The target is SSCRP protein from Sordariales, possibly a single domain of it: MLLLPLLLLPLTFALPTEGPPARPPAQQVHLIFHAAPVQYEMTVPADGKFHATPNNGLNVNLIDAPDFNIEQCEFHTVKGSPATYVWQTTASPTVGTWRISQYAVGPPQIITGVTCKGTCLGVYSTCYENGQFLGGCCNGYCAANKCRPYTF

The starting binder is a nanobody, numbered sequentially along its chain: QVQLQESGGGLVQAGGSLRLSCAASGRTFSILRNGWFRQAPGKEREFVAAIDASGGGTNYADSVKGRFTISRDNAKNTVYLQMNSLKPEDTAVYYCAAKARIGRFRVKDYWGQGTQVTVSS

Predicted structure:
């Protein structure tokens, strides 16, 4: 009799025996800290928690978040206050995209940690589908249903 | 929520000038930067100009550099695009954009509905 309980096996998917779904993993944020002539990098989750930098002996003058919206991060100093910084939009003629992912740190100073939170959609990810906006774009804008990089 | 309204579009002859305005209204959030984009028929939307909240940091697409000037009047919550030496290839729908901080870790982009600029030869 070939009535394997296949019809009974799919019922295990219909039973709500699991707890609530795990939260999606936090988006990973790649950060580059320039302390010319050297730099250091880190990757942190955008989980709203403080993450200490791997190097606290260098005076940082520029921070880059190439794959995230840097405005969704706060950078902390030795005094515990957010660093003073300005948006920097210097474009390289050879890149072909607008760089809006950087903060210039003034004065150059030690950055002790970072807190990032939220999400953004990567370049060329679908941002609009079936009449619904799906989220904001990382370092870009939504057009023709896809995230586009800024170009100069 | 922030609402953006463009004005000042129209028909102009080549070599002429036009000034676009973008008025922001609605709930007052900290505007981090403003931009102008344009879309010609059959082309992708492209970046034109941007200005940061202080008014000191500006950027321009190479195709408009030297001819277009972005500026802001914070008292009026308005951003301007002065377009000089207009060419037929500047013909497009021009969109105003703003990036606003809407929470400690939240930013949002806002777009206007667009204004038509037509440059006749």
């Amino acid at each position: 009799m070939l009535l394997l309980p296949l019809l009974l096996l799919p019922l295990t998917f219909a039973l709500p025996t699991e707890g609530p779904p795990a939260r999606p993993p936090a988006q990973q944020v790649h950060l580059i800290f320039h302390a010319a002539p050297v730099q250091y990098e880190m990757t942190v989750p955008a989980d709203g928690k403080f993450h200490a930098t791997p190097n606290n002996g260098l005076n940082v003058n520029l921070i880059d978040a190439p794959d995230f919206n840097i405005e969704q991060c706060e950078f902390h100093t030795v005094k515990g206050s957010p660093a003073t910084y300005v948006w920097q939009t210097t474009a390289s003629p050879t890149v072909g995209t607008w760089r809006i992912s950087q903060y210039a740190v003034g004065p150059p100073q030690i950055i002790t940690g970072v807190t990032c939170k939220g999400t953004c959609l990567g370049v060329y990810s679908t941002c609009y589908e079936n009449g619904q906006f799906l989220g904001g774009c990382c370092n870009g804008y939504c057009a023709a249903n896809k995230c586009r990089p800024y170009t100069f | 929520q922030v609402q953006l309204q463009e004005s000042g579009g129209g028909l102009v002859q080549a070599g002429g000038s036009l000034r676009l305005s973008c008025a922001a209204s609605g709930r007052t959030f900290s505007i981090l930067r403003n931009g102008w984009f344009r879309q010609a028929p059959g082309k992708e939307r492209e970046f034109v100009a941007a200005i940061d909240a202080s008014g000191g940091g500006t950027n321009y697409a190479d195709s408009v550099k030297g001819r277009f000037t972005i500026s802001r009047d914070n008292a009026k919550n308005t951003v301007y695009l002065q377009m000089n030496s207009l060419k037929p290839e500047d013909t497009a729908v021009y969109y105003c954009a703003a990036k606003a901080r809407i929470g400690r870790f939240r930013v949002k982009d806002y777009w206007g509905q667009g204004t038509q600029v037509t440059v006749s030869s």

All structures and outcomes here are a model's predictions, plausible but not confirmed by measurement.

We begin with N59V, in the binder's CDR2, and predicted affinity is higher. Asn59 lay against target Thr89 and hydrogen-bonded to it, whereas the valine rests on target Phe152. Elsewhere, binder Val107 loses touch with target Gln72. A nonpolar contact with an aromatic ring may be worth more here than a hydrogen bond that water can also supply. This variant becomes the working design.

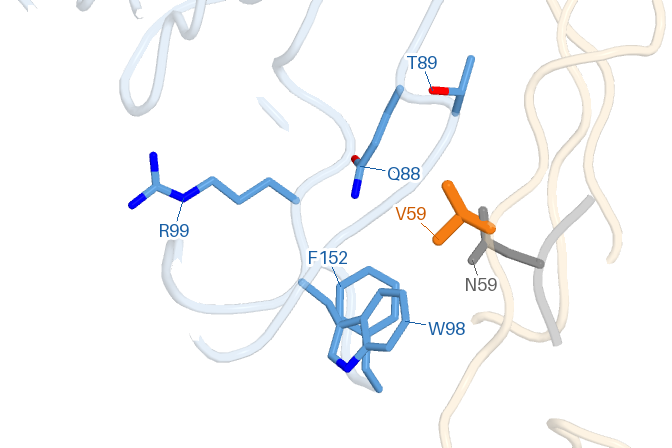
N59V near target Thr89, Trp98 and Phe152, with the old side chain in gray, the new one in orange and target residues in blue. Dashes in these pictures mark polar contacts in a single prediction; the text counts only contacts that most of the models share.

Next, S54N/D109M changes CDR2 and CDR3 together and is expected to enhance affinity. Ser54 only grazed target Val86, and Asn54 has no steady partner. Asp109 brushed target Gly140, while Met109 brushes Tyr141 and Tyr150. Such light contacts explain little, so the benefit may be indirect: binder Lys99 gains a salt bridge to target Glu71, and binder Val59 now meets target Thr89. We cannot credit either mutation alone, and both are carried forward.

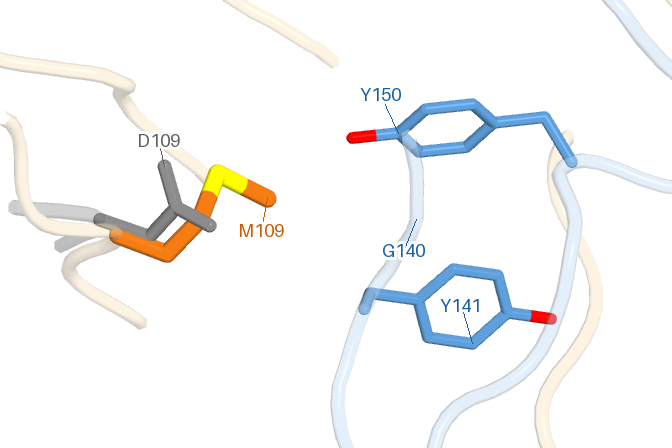
D109M beside target Gly140, Tyr141 and Tyr150.

With A50F/K99H, predicted affinity is about the same. In CDR2, Ala50 sat against target Trp87, and the larger phenylalanine reaches target Ile100 and Tyr150 instead. In CDR3, histidine gives up the lysine's salt bridge and only skims target Glu71. Binder Asp52 also picks up target Thr89, while binder Val59 leaves Trp87. New aromatic packing may offset the lost charge pair, or neither may matter much. The working design stays as it is.

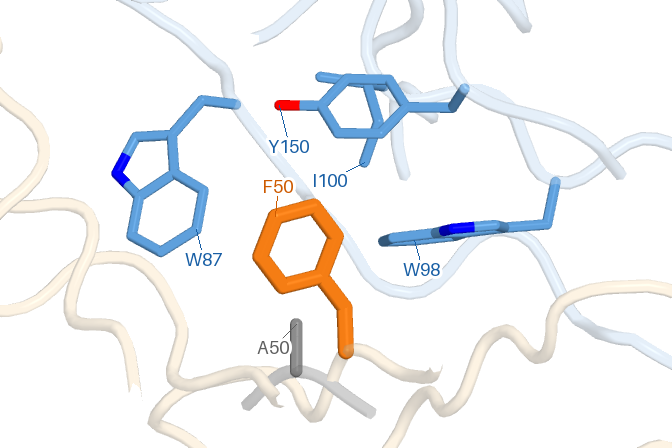
A50F among target Trp87, Trp98, Ile100 and Tyr150.

The variant T58R/R101Q ranks far lower and is dropped. Thr58 in CDR2 had no lasting contact with the target, but Arg101 in CDR3 hydrogen-bonded to the backbone of target Glu71. The mutated binder cannot be placed with confidence, so we have no new contacts to read. The shorter glutamine may fail to reach that backbone, although a bulky charge at position 58 could also be responsible.

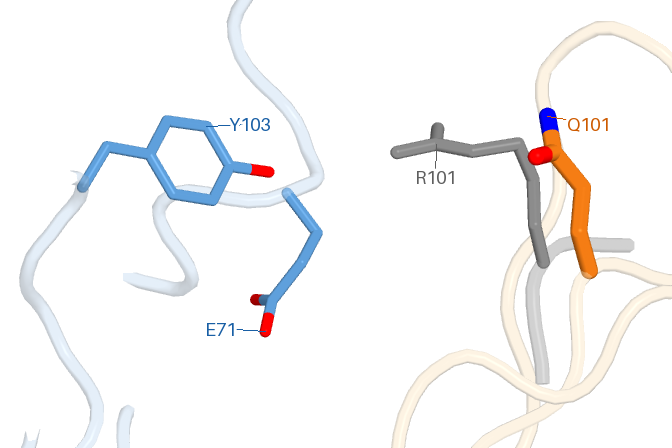
R101Q overlaid on the working design's pose, near target Glu71 and Tyr103.

R33Y/A50D/I51R is computed to be highly unfavorable, with no dependable binding mode. Arg33 in CDR1 formed a salt bridge with target Glu71 and leaned on target Trp87. In CDR2, Ala50 touched that same tryptophan and Ile51 grazed it. Removing a charge pair while putting two new charges near an aromatic surface is plausibly costly, but we cannot divide the blame. None of the three is kept.

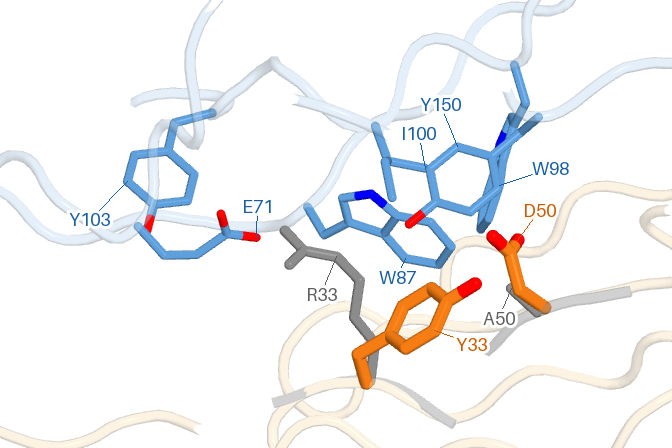
R33Y and A50D superimposed on the earlier pose, with target Glu71, Trp87, Trp98 and Tyr150.

Now take F105P, in CDR3, which gives a much poorer predicted binder. Phe105 lay across Glu74, Thr115 and Lys117 on the target's strands. With proline, the nanobody adopts a different pose, in which this position meets target Gln39. The broad ring probably covers the nonpolar parts of those three side chains in a way that proline cannot, and proline may also distort the loop. We keep the phenylalanine.

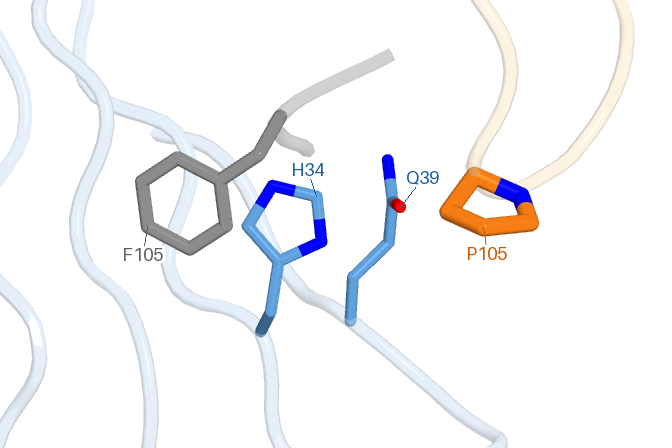
F105P near target His34 and Gln39, with the earlier binder laid onto the new pose.

For D52Y/G57D/V107L, predicted affinity is far lower, and we set the variant aside. In CDR2, Asp52 rested on target Trp87 and hydrogen-bonded to its backbone, with Gly57 just touching the same residue. In CDR3, Val107 sat against target Glu71. No trustworthy pose emerges after the change. All three replacements are larger, so crowding is one possible cause and the loss of the aspartate's hydrogen bond is another.

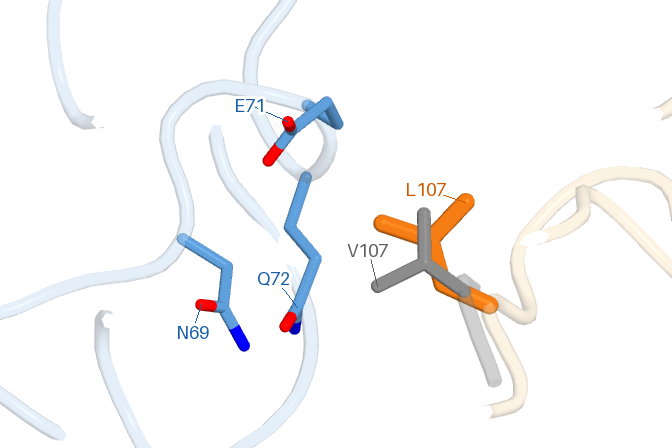
V107L placed on the working design's pose, beside target Asn69, Glu71 and Gln72.

The single CDR3 mutation R104A is expected to reduce affinity sharply. Arg104 lay along target Glu74 and formed a salt bridge with it. Alanine has neither the reach nor the charge, and the binder's position becomes uncertain. Because nothing else was mutated, we can reasonably infer that this charge pair helps anchor the loop. Arg104 stays.

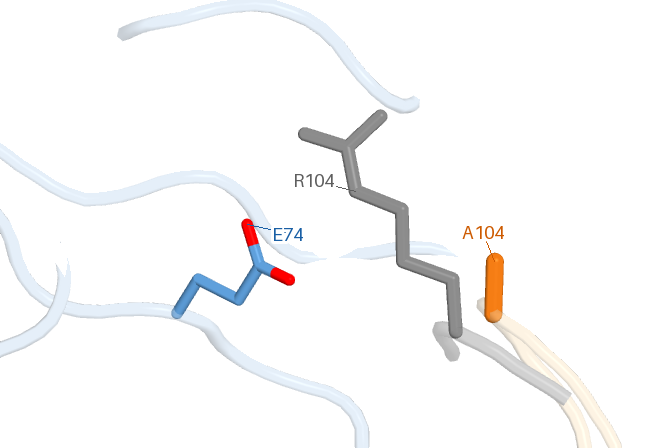
R104A and target Glu74, shown in the earlier pose.

In CDR1, L32R ranks far below the working design and is not retained. Leu32 was in contact with target Glu71, so you might expect an arginine to form a salt bridge there. In fact it finds no stable partner, and binder Ala50 also loses its contact with target Trp87. The leucine seems to provide a nonpolar fit that a nearby opposite charge cannot replace.

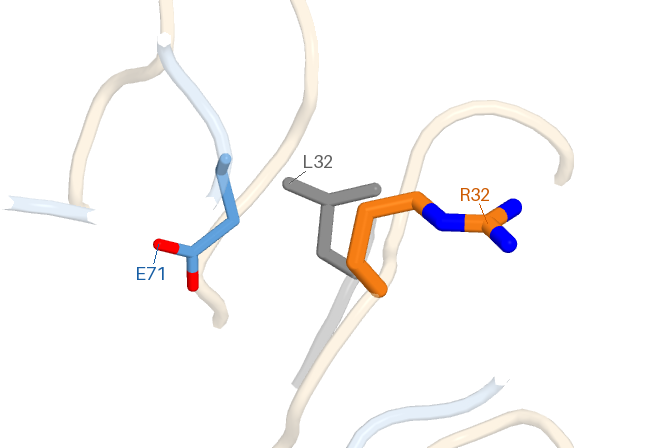
L32R next to target Glu71.

Pairing CDR2 and CDR3 mutations in D52I/V107Y is computed to be strongly unfavorable, and the pose is unresolved. Isoleucine cannot reproduce a side-chain hydrogen bond from Asp52 to the backbone of target Trp87, and tyrosine is much bigger than the valine that fitted against target Glu71. Either could be the problem, since both variants that alter these positions so far have changed them together. Neither mutation is adopted.

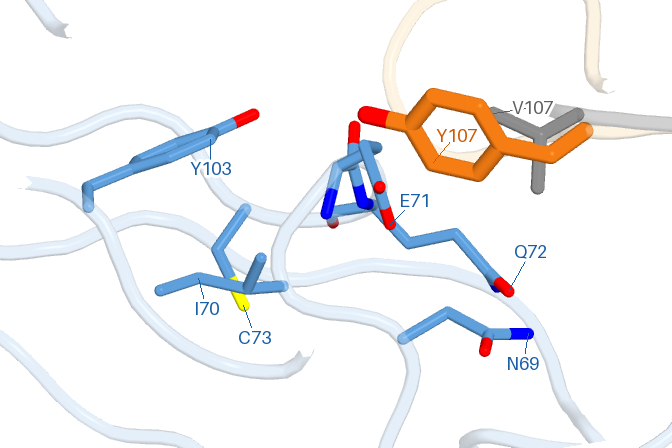
V107Y laid onto the earlier pose, among target Asn69, Glu71, Gln72 and Tyr103.

A50W/I51H/V59I, all within CDR2, makes a better predicted binder. Position 50 trades the alanine's contact with target Trp87 for a tryptophan against target Tyr150. His51 loses the isoleucine's faint touch on Trp87. Val59 had reached target Trp87, Thr89, Trp98 and Phe152, and of these Ile59 retains Thr89. Meanwhile, Phe47 in the binder's framework leaves Phe152 and settles against target Tyr141, adding a backbone hydrogen bond. Closer engagement of the two target tyrosines may explain the gain, though no one mutation is isolated. All three enter the working design.

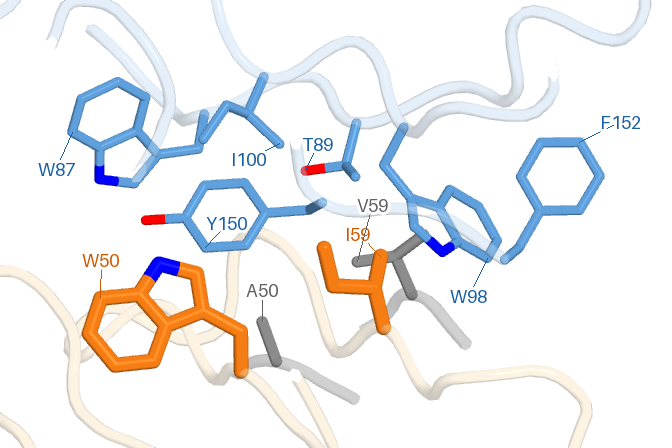
V59I and A50W with target Trp87, Thr89, Trp98, Tyr150 and Phe152.

On this background we try R33Y alone, and predicted affinity is much lower. In the current working design, binder Arg33 rests on target Trp87 without its earlier salt bridge to Glu71, yet replacing it still leaves no reliable pose. An arginine can lay its flat, positive end against an aromatic ring, and the neutral, stiffer tyrosine may be unable to match that fit. The arginine remains.

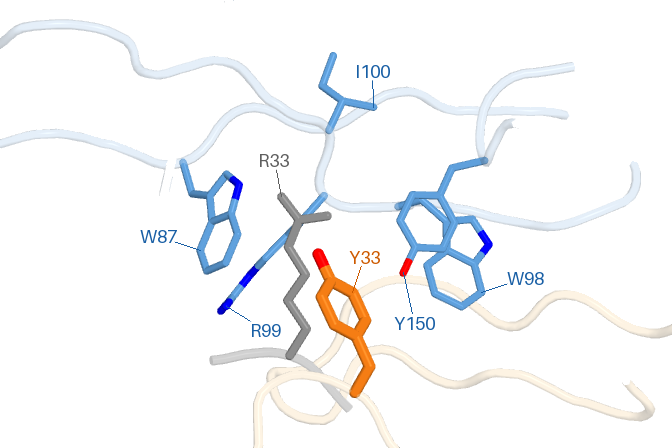
R33Y overlaid on the working design's pose, near target Trp87, Trp98 and Tyr150.

V107A, in CDR3, ranks far lower. Val107 now sits against target Gln72, whereas the alanine meets target Glu71 and Trp87 in a shifted pose. Binder Asn54 gains target Val86, and binder Arg101 hydrogen-bonds to target Tyr103. However, binder Leu32 loses Glu71, and binder Phe47 loses both its backbone hydrogen bond to target Tyr141 and its contact with Tyr150. The valine may act as a spacer that keeps the wider interface aligned, and we retain it.

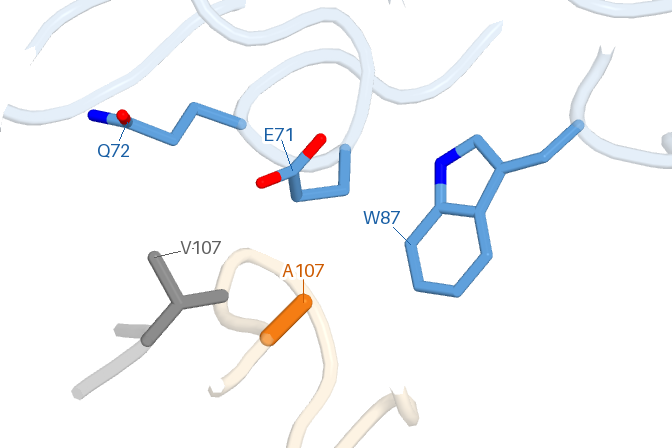
V107A with target Glu71, Gln72 and Trp87.

What about R104H? It is expected to reduce affinity greatly, and the model finds no convincing placement. Histidine is shorter than arginine and mostly uncharged at neutral pH, so it probably cannot sustain the salt bridge to target Glu74. Together with the alanine result, this suggests a need for a long, positive side chain. The working design is unchanged.

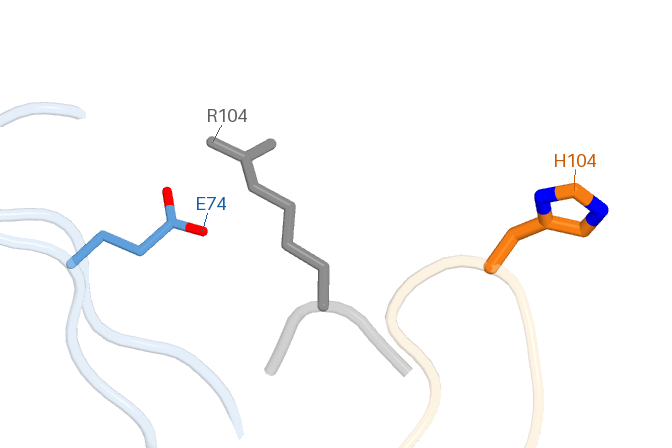
R104H beside target Glu74, superimposed on the earlier pose.

At the neighboring position, F105V is a far poorer predicted binder and is discarded. The phenylalanine spanned target Glu74, Thr115 and Lys117, and with valine the complex has no well-defined arrangement. Valine is hydrophobic and lacks proline's backbone restriction, so the two results together point toward the size and flat shape of the ring as what matters.

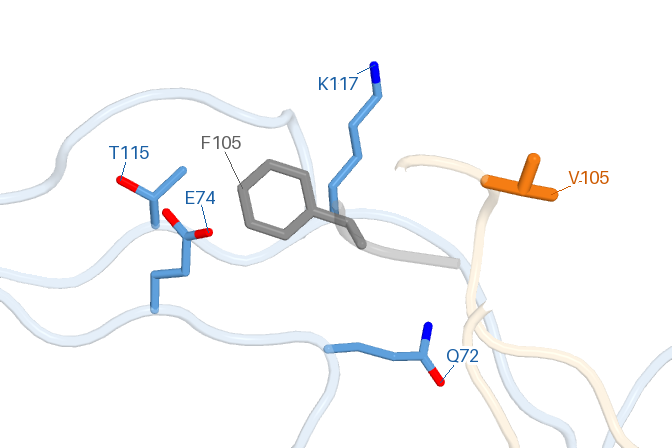
F105V in the earlier pose, with target Gln72, Glu74, Thr115 and Lys117.

The combination A53V/I59N/R106W is computed to be very unfavorable and is not carried forward. Neither Ala53 in CDR2 nor Arg106 in CDR3 had a steady target partner, while Ile59 touched target Thr89. The variant yields no secure pose. Restoring asparagine reverses the earlier favorable move to a nonpolar residue, but the starting design did dock with Asn59, so added bulk at the other two positions may also disturb the loops.

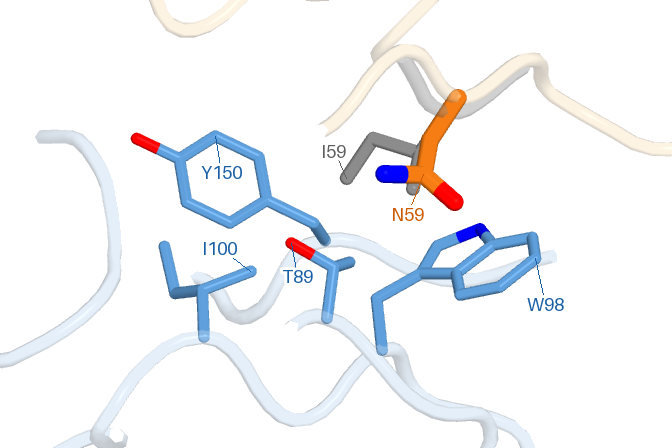
I59N placed on the working design's pose, near target Thr89, Trp98, Ile100 and Tyr150.

With K99T, in CDR3, predicted affinity is far lower. Lys99 hydrogen-bonded to target Asn69 and formed a salt bridge with Glu71. A short, neutral threonine is unlikely to do the same, and the binding mode becomes uncertain. Recall, though, that histidine gave up this salt bridge with no net penalty alongside A50F. The cost of losing the lysine may therefore depend on its replacement and on the surrounding design. We keep Lys99.

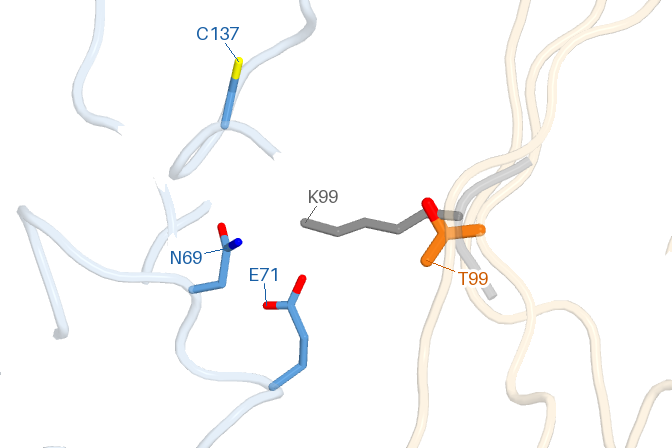
K99T laid onto the earlier pose, with target Asn69, Glu71 and Cys137.

The best design overall carries A50W/I51H/S54N/N59I/D109M relative to the start. It ranks far higher than the starting nanobody, and its interface is predicted with confidence.

Its sequence is: QVQLQESGGGLVQAGGSLRLSCAASGRTFSILRNGWFRQAPGKEREFVAWHDANGGGTIYADSVKGRFTISRDNAKNTVYLQMNSLKPEDTAVYYCAAKARIGRFRVKMYWGQGTQVTVSS

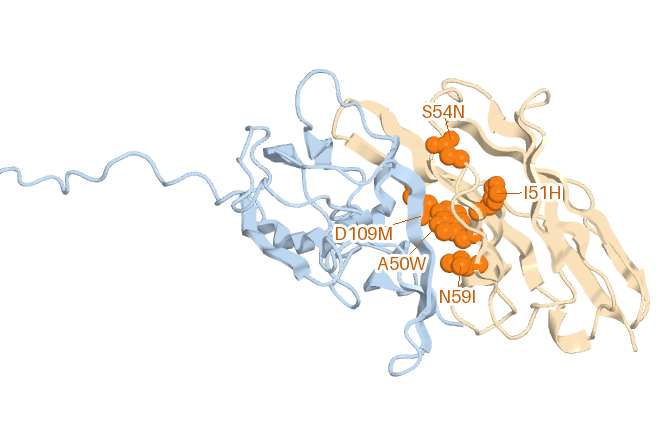
The whole final complex, with the target in pale blue, the binder in pale orange and the side chains that differ from the start as orange spheres.

So what does this target want from a binder? The predictions favor long, positive CDR3 side chains facing its glutamates: Arg104 paired with target Glu74, Lys99 with Glu71 and Asn69, and, less certainly, Arg101 at the Glu71 backbone. Beside these they favor a broad aromatic ring at binder position 105, over target Glu74, Thr115 and Lys117, and a valine at 107, against target Gln72. In CDR1, they prefer Leu32 against target Glu71 and Arg33 against target Trp87.

The target's Tyr141 and Tyr150 are met in the model by binder aromatics, namely framework Phe37, Phe47 and Trp111 together with Trp50 in CDR2. Framework Glu44 adds a salt bridge to target Arg148, although no framework position was itself varied. CDR2 also appears best served by a branched nonpolar residue at 59, near target Thr89, with Asp52 left beside target Trp87.

The predictions argue against shortening or neutralizing binder Arg104, shrinking Phe105 or Val107, putting tyrosine at 33 or threonine at 99, and placing a positive charge at 32 simply because a glutamate is close. They favor preserving those contacts while refining the nonpolar and aromatic packing around them.